Student: The target is a DUF3303 domain-containing protein from Alphaproteobacteria: MFYSAVDQTIREWTDANVKALFLEWADAEARFCYLSSPQGECYQISIEAPENELVRVHVFAVETLDDMEAHLEWFVPVSQLTAALDTAKKTISECLWRREPLKVE

The starting nanobody, numbered sequentially, is: QVQLVESGGGLVQVGGSLRLSCVVSGSISSNNVMGWYRQAPGKRREMVADINSRGDADYAGSVKGRFTISRDNAKKTSYLQMNNVKPEDTGVYYCRLLASGFYWGQGTQVTVSS

This is the structural model for those sequences.
């Protein structure tokens, strides 16, 4: 499976929702971007190339290396990739991955 | 290989101004996001501002209207102009680069005195 099956969806979503789309990780082909929570925590959203018409979306916190519960993933049909990315953004924006929001004073 | 060096930190009076700079050395793609984070004693590191290579910037609510992030792509440098500083702005300010890797500077201290 190739990224070409999902690249239009990825580019359209990232153009509307994030500051940059990155296409390479450690010299390997990739698709990922970064998004900050309202609390200022940075998360990576990565999209793997489709396999068997399923695509994996993975989210992890890049600033909380010891917080293993900050890793979330979705496996969805290619046709539902936009909805999965919207869900990932909502999860980050609302801090729904089981970390308590910081109290702002 | 890729290194980020902050400068411009120091002591500043409440209501004053300070300008931080971050220079990236090494080979990086032009498509990247440069940012500034800060950490006060006993608190976790928080985002202050970031800016993509096209100049689209975002700010933490606590600094919006007082701080301005900018960048010079030819010099591979980001700037954080801090105006009307407050005691809560005291902390270590870190430059960050997001690209095909994730990089931090060593930090520069900003201390706001009354």
């Amino acid at each position: 499976m190739f990224y070409s099956a999902v690249d239009q969806t990825i580019r359209e979503w990232t153009d509307a929702n994030v500051k940059a789309l990155f296409l390479e990780w450690a010299d390997a082909e990739a698709r990922f971007c970064y998004l900050s929570s309202p609390q200022g925590e940075c998360y990576q959203i990565s999209i793997e190339a489709p396999e068997n018409e399923l695509v994996r979306v993975h989210v992890f916190a890049v600033e909380t290396l010891d917080d293993m519960e900050a890793h979330l993933e979705w496996f969805v049909p290619v046709s539902q990739l936009t909805a999965a990315l919207d869900t990932a953004k909502k999860t980050i924006s609302e801090c729904l991955w089981r970390r308590e929001p910081l109290k702002v004073e | 290989q890729v290194q980020l060096v902050e400068s411009g930190g120091g002591l500043v009076q409440v209501g004053g101004s300070l300008r931080l700079s971050c220079v990236v050395s090494g080979s990086i793609s032009s498509n990247n996001v440069m940012g500034w984070y800060r950490q006060a004693p006993g608190k976790r590191r928080e985002m202050v501002a970031d800016i993509n290579s096209r100049g689209d910037a975002d700010y933490a609510g606590s600094v919006k209207g007082r701080f301005t992030i900018s960048r010079d792509n030819a010099k591979k440098t980001s700037y954080l102009q801090m105006n009307n500083v407050k005691p809560e702005d005291t902390g270590v300010y870190y430059c960050r680069l997001l690209a095909s890797g994730f990089y931090w500077g060593q930090g520069t201290q900003v201390t706001v005195s009354s």

All structures and effects here come from prediction, with no binding measured.

Is the N31L, D50Y mutant predicted to bind worse than the starting design, our first template?

Tutor: Yes, far worse. The binder's Asn31, in CDR1, hydrogen-bonds to the backbone of target Leu21, and its Asp50, in CDR2, forms a salt bridge with target Lys19. Leucine has no polar group and tyrosine no negative charge, which may be why no reliable pose emerges.

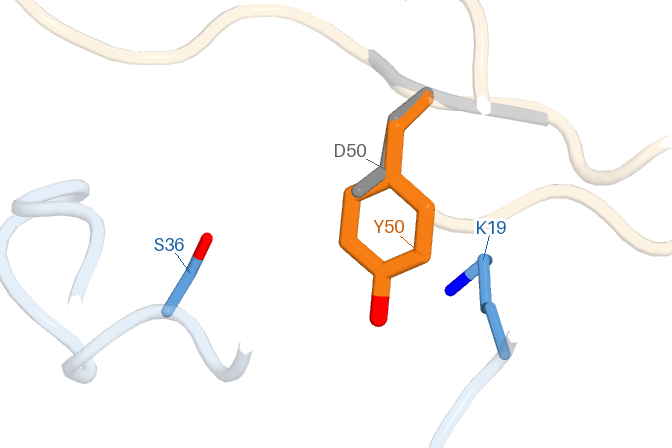
D50Y overlaid on the template's pose near Lys19 and Ser36, with the old side chain gray, the new one orange and target residues blue. Throughout, dashed lines are the polar contacts of just the one model drawn; the text counts only contacts that most of the models share.

Student: Would you expect L98K with F102I to destabilise the complex?

Tutor: Yes, severely, in the prediction. In the binder's CDR3, Leu98 rests against target Tyr34 and Phe102 against target Val62. The mutant has no dependable pose, but burying lysine's charge and removing a ring could both be costly on this hydrophobic surface.

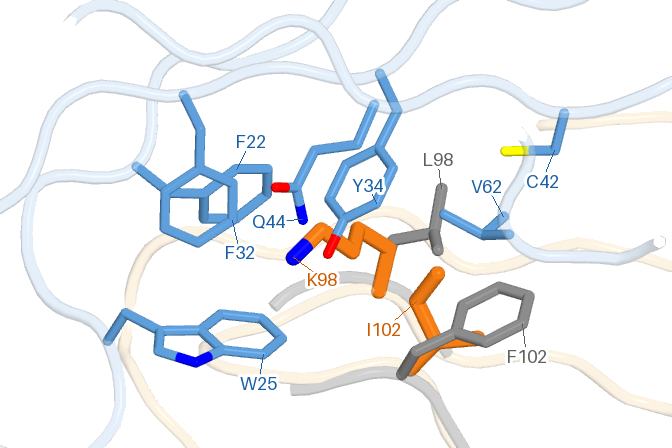
L98K and F102I overlaid on the template's pose, near target Phe22, Tyr34 and Val62.

Student: What is the binding outcome of N52W with A99Q?

Tutor: A predicted reduction. Binder Asn52, in CDR2, lies against target Lys19 and hydrogen-bonds to its backbone, while binder Ala99 only grazes target Phe22, Phe32 and Tyr34. Both replacements are bulkier and might crowd the interface, though the placement is too uncertain to tell.

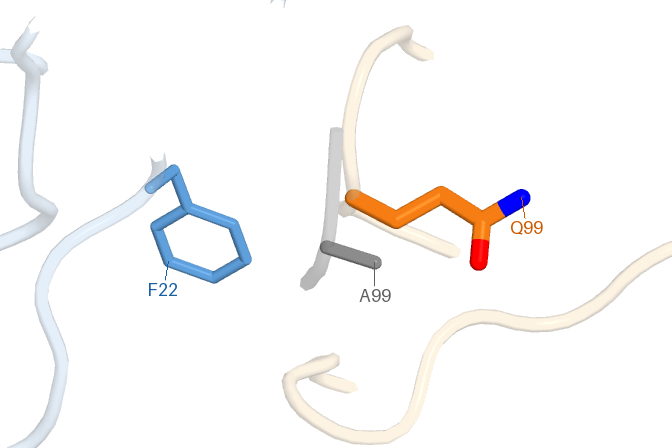
A99Q beside target Phe22.

Student: I can only afford mutants that improve binding. Does N31F with V33G qualify?

Tutor: It doesn't; predicted binding falls sharply, with no trustworthy pose. Phenylalanine cannot make Asn31's hydrogen bond, and glycine removes the CDR1 side chain that leans on target Lys19. Either loss could be responsible.

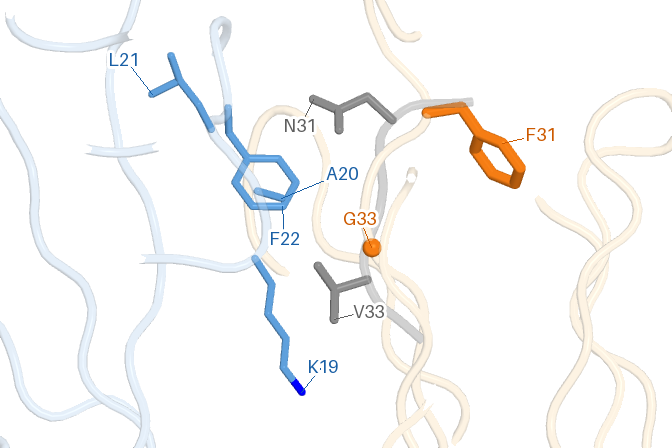
N31F and V33G along target Lys19, Ala20, Leu21 and Phe22.

Student: Is the R54H, D58N mutant a worse binder than the template?

Tutor: Yes, it is predicted to be worse. In the binder's CDR2, Arg54 only brushes target Lys19, and His54 makes no consistent contact. Asn58 still lies against that lysine, but offers a hydrogen bond where Asp58 made a salt bridge. The lost charge pairing is a plausible cause, although it is not isolated.

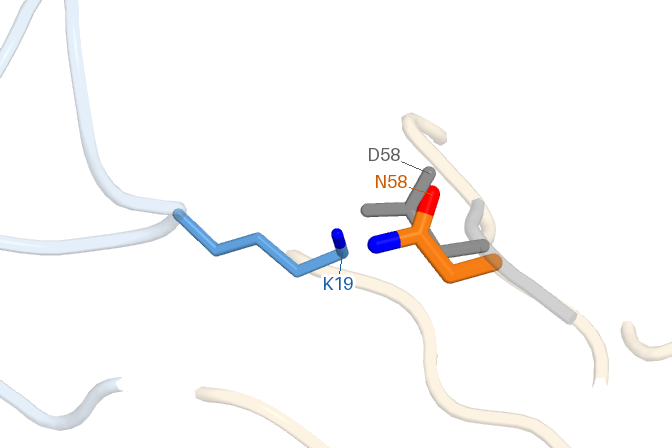
D58N next to target Lys19.

Student: Should N31G with D50L make the complex less stable?

Tutor: Yes, it is likely much less stable, and no pose is convincing. Glycine lacks the amide that reached target Leu21, and leucine puts a greasy group where an acid met target Lys19. As with the earlier swaps at these positions, polar pairing seems to be what is missing.

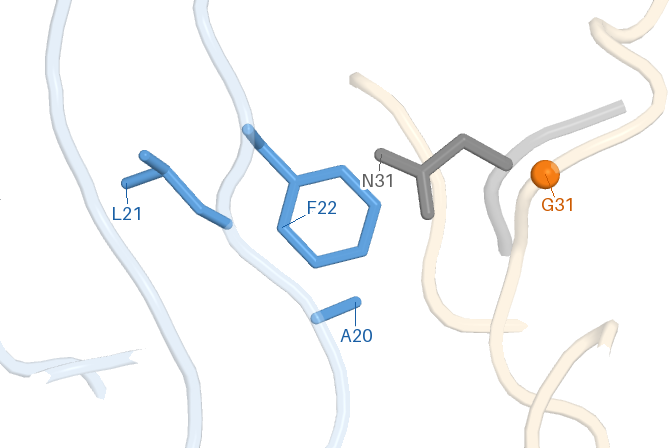
N31G overlaid on the template's pose, near target Ala20, Leu21 and Phe22.

Student: What do N52V and L98F do to binding?

Tutor: They lower it in the prediction. Binder Val52 loses the hydrogen bond to target Lys19 and hardly reaches it. Phe98 keeps the contact with target Tyr34 and adds Cys42, while binder Phe102 gains target Trp25 and Tyr34. However, binder Val33 leaves Lys19, and Ser100 loses its bond to the backbone of target Glu24. The extra packing apparently cannot offset those losses.

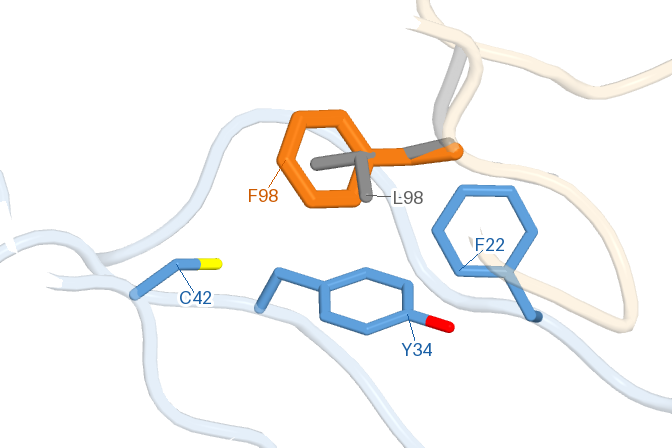
L98F among target Phe22, Tyr34 and Cys42.

Student: Would D58N with R96V earn a place in my budget?

Tutor: No; predicted binding drops steeply, leaving no reliable pose. Binder Arg96, in CDR3, lies against target Cys42 and pairs with Glu63, so these swaps remove both that salt bridge and Asp58's. D58N kept a pose when paired with R54H, which hints that losing the arginine matters.

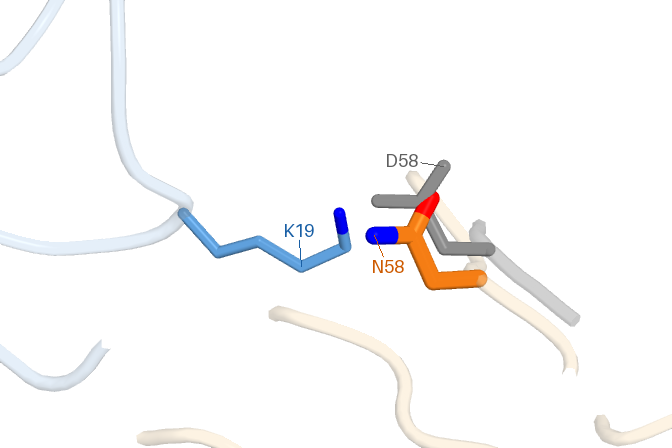
D58N beside target Lys19.

Student: Does the R54K, S100P mutant bind worse than the template?

Tutor: No, it is predicted to bind far better, and becomes the template. Binder Lys54 stays peripheral, grazing target Asp15 instead of Lys19. In CDR3, Pro100 gives up serine's hydrogen bond to target Glu24 and nestles against Phe22, Trp25 and Phe32. Proline's ring suits aromatic faces and restricts the loop, so it is the likelier contributor, though neither swap appears alone. The pose also shifts, bringing framework Tyr37 onto target Gln39 and Gly40, and framework Arg44 onto Gln39.

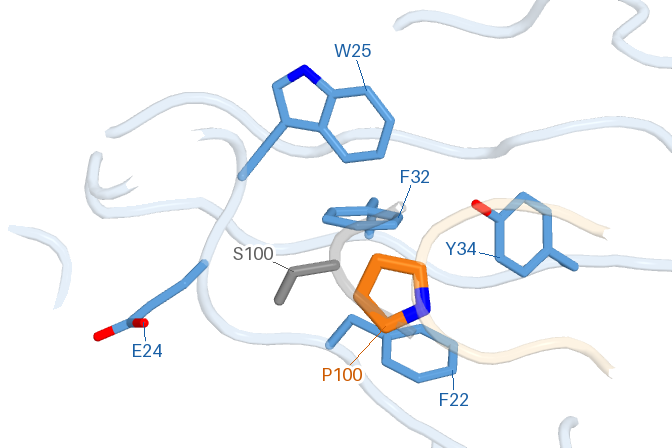
S100P with target Phe22, Glu24, Trp25 and Phe32.

Student: Would you expect V33I with P100N to loosen the complex?

Tutor: Yes, greatly, by prediction. Binder Ile33 keeps target Lys19 and adds Ala20, but Asn100 only skims the aromatic cluster that held proline. The pose moves, and binder Tyr37, Arg44 and Arg45 lose contacts with target Gln39. New contacts, including binder Leu98 with target Cys42, do not appear to compensate.

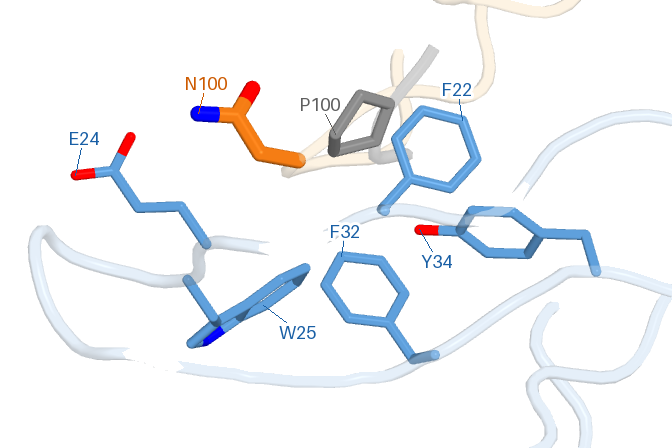
P100N facing target Phe22, Trp25 and Phe32.

Student: What is the outcome for D50S with P100I?

Tutor: A large predicted reduction in binding, with no credible pose. Serine cannot replace Asp50's salt bridge to target Lys19. Isoleucine is hydrophobic but lacks proline's ring, so it may fit the target's aromatics poorly. The two effects cannot be separated.

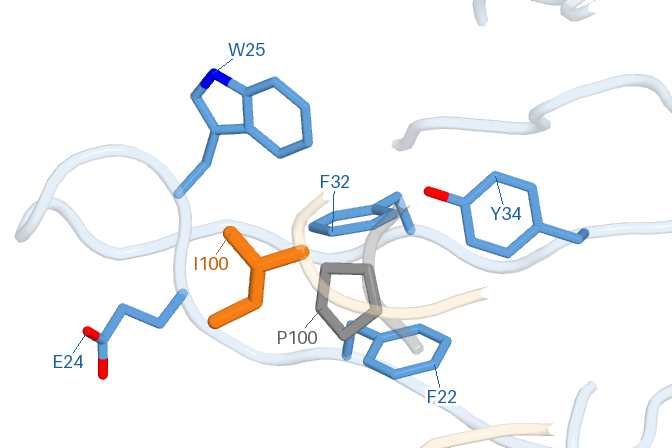
P100I near target Phe22, Trp25 and Phe32.

Student: If I pay only for improvements, does R96V with L98I qualify?

Tutor: It doesn't; predicted binding is far lower. In this template, binder Arg96 hydrogen-bonds to target Ser36 and the backbone of Gly40, whereas Val96 makes no lasting contact. Ile98 adds target Phe22 to Tyr34, but the framework again loses contacts with target Gln39. The arginine's long polar reach probably helps seat the binder.

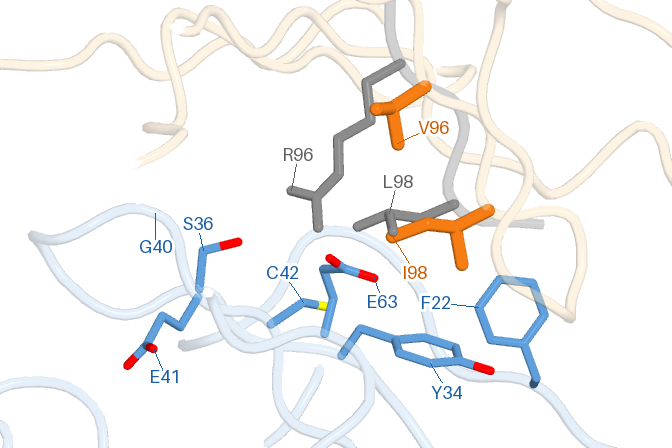
R96V and L98I with target Phe22, Tyr34, Ser36 and Gly40.

Student: Is the D50E, L98I mutant worse than the template?

Tutor: Yes, its predicted binding is weaker. Binder Glu50 keeps the charge but loses the salt bridge, scarcely meeting target Lys19, which suggests that length matters too. Ile98 again reaches target Phe22, and binder Phe102 gains Cys42, but the backbone of binder Gly101 loses its hydrogen bond to target Tyr34.

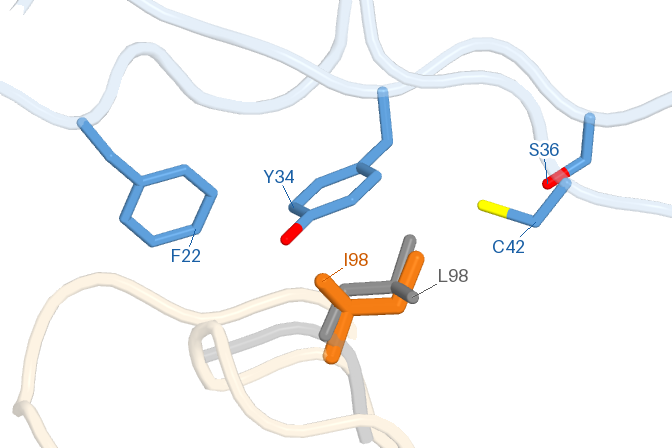
L98I near target Phe22, Tyr34 and Cys42.

Student: Would V33N with P100L destabilise the complex?

Tutor: Yes, the predicted destabilisation is large, and the pose is unresolved. Asparagine replaces the binder valine's nonpolar contact with target Lys19, and leucine replaces proline against the target's aromatics. As with isoleucine, hydrophobicity alone may not suffice at 100, though both mutants carry a second swap.

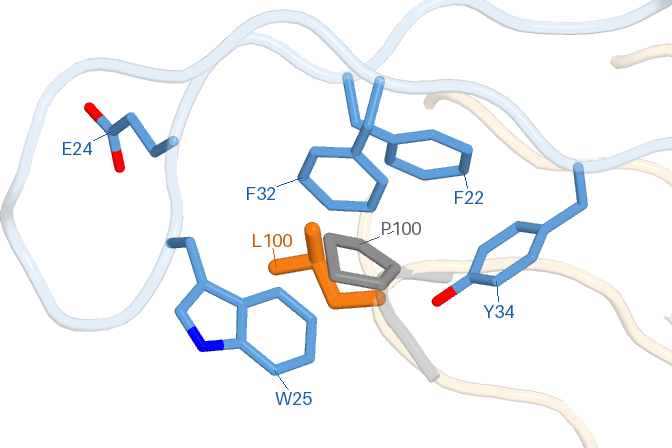
P100L beside target Phe22, Trp25 and Phe32.

Student: What is the binding outcome of L98I with F102M?

Tutor: A predicted improvement, so this becomes the template. Binder Ile98 touches target Phe22 as well as Tyr34. Met102 keeps phenylalanine's contact with target Glu63 and trades Val62 for Cys42, while binder Arg44 gains a salt bridge to target Glu100. Flexible methionine may fit well beside the branched isoleucine. L98I also appeared in two weaker mutants, but those disturbed Arg96 or Asp50, so its own contribution is unknown.

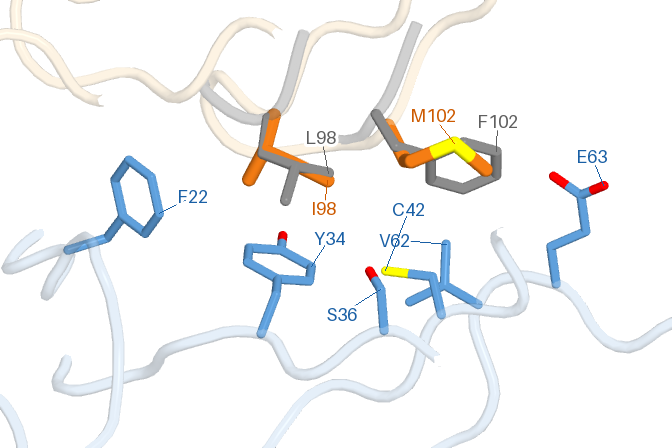
L98I and F102M with target Phe22, Tyr34, Cys42 and Glu63.

Student: Does A57T with G101R qualify for my budget?

Tutor: No; predicted binding goes down heavily. Binder position 57, in CDR2, only grazes target Lys19 either way. Arg101 reaches target Trp25 but lacks glycine's backbone bond to Tyr34, which binder Pro100 now makes. Binder Tyr37 leaves target Gln39 and Gly40, and Arg44's salt bridge breaks. A bulky side chain at 101 may unseat the loop.

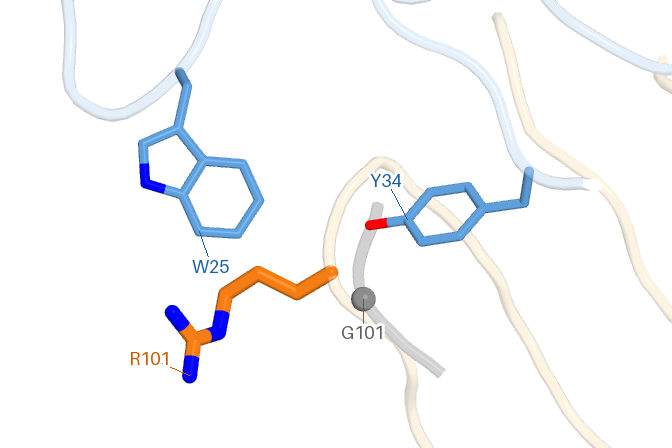
G101R near target Trp25 and Tyr34.

Student: Is the D58W, R96G mutant worse at binding than the template?

Tutor: Yes, far worse in the prediction. Binder Trp58 still lies against target Lys19 but cannot form a salt bridge, and Gly96 loses the hydrogen bonds to target Ser36 and Gly40. The pose shifts, costing Tyr37 its packing and Arg44 its salt bridge. Bulk seems a poor substitute for charge, though losing Arg96 could also explain the drop.

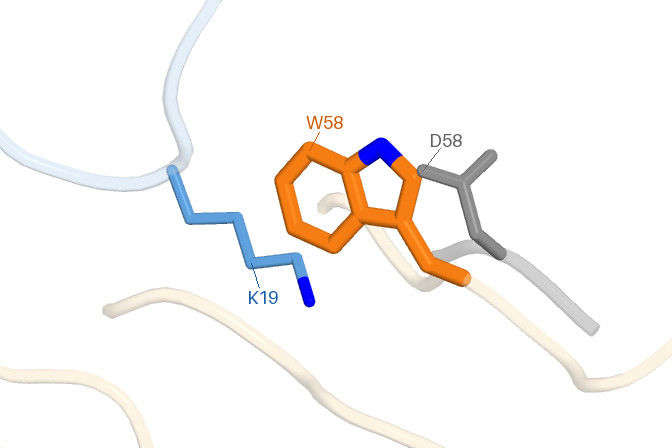
D58W against target Lys19.

Student: Would you expect I98L with M102P to destabilise the complex?

Tutor: No, stability likely stays about the same, and the template is kept. Binder Leu98 retains target Tyr34 but loses Phe22, which binder Ser29 picks up. Pro102 keeps target Cys42 and trades Glu63 for Val62, and Arg44's salt bridge disappears. This patch seems to accept more than one nonpolar combination, and that bridge looks dispensable.

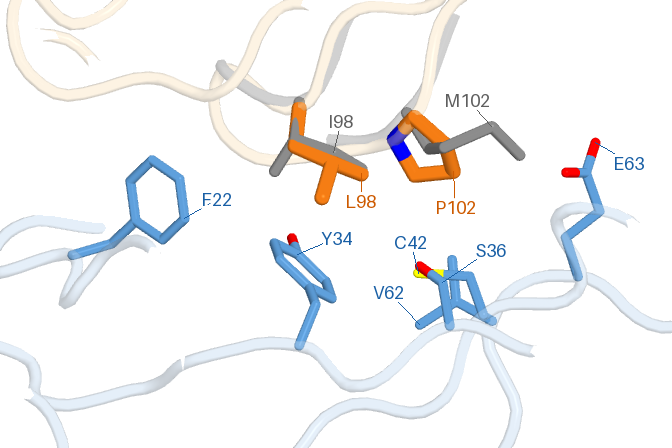
I98L and M102P with target Phe22, Tyr34, Cys42 and Val62.

Student: Which design is best overall?

Tutor: The one carrying R54K, L98I, S100P and F102M, predicted to bind far better than the start, with a confidently modelled interface: QVQLVESGGGLVQVGGSLRLSCVVSGSISSNNVMGWYRQAPGKRREMVADINSKGDADYAGSVKGRFTISRDNAKKTSYLQMNNVKPEDTGVYYCRLIAPGMYWGQGTQVTVSS

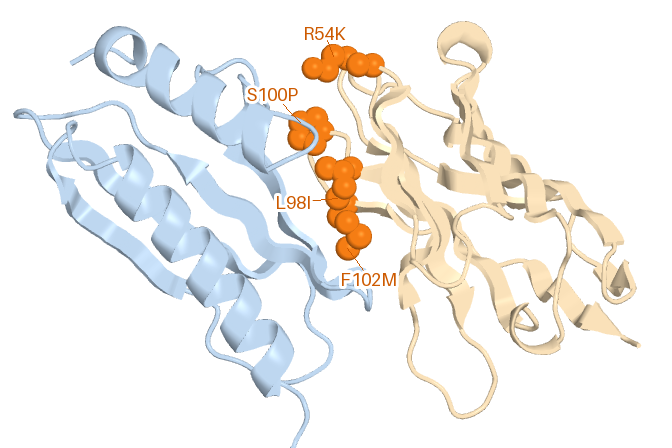
The final complex, with the target pale blue, the binder pale orange and side chains that differ from the start as orange spheres.

Student: What does this target want from a binder?

Tutor: Since the swaps came in pairs, individual preferences are inferences. The predictions favor surrounding target Lys19 with short acids at binder positions 50 and 58, asparagine at 52 and valine at 33, with Asn31 bonding to the backbone of target Leu21.

In CDR3, they favor proline at 100 against target Phe22, Trp25 and Phe32, glycine at 101 beside Tyr34, and nonpolar partners at 98 and 102, such as isoleucine and methionine. Arg96 supplies hydrogen bonds to target Ser36 and Gly40, while framework Tyr37, Arg44, Arg45, Met47 and Trp104 cover target Pro38 to Gly40 and Glu63.

They disfavor neutralising either acid, lengthening Asp50, removing the amides at 31 and 52, shortening Arg96, putting a charge at 98, or replacing Pro100 or Gly101, even when the mutant gains contacts elsewhere.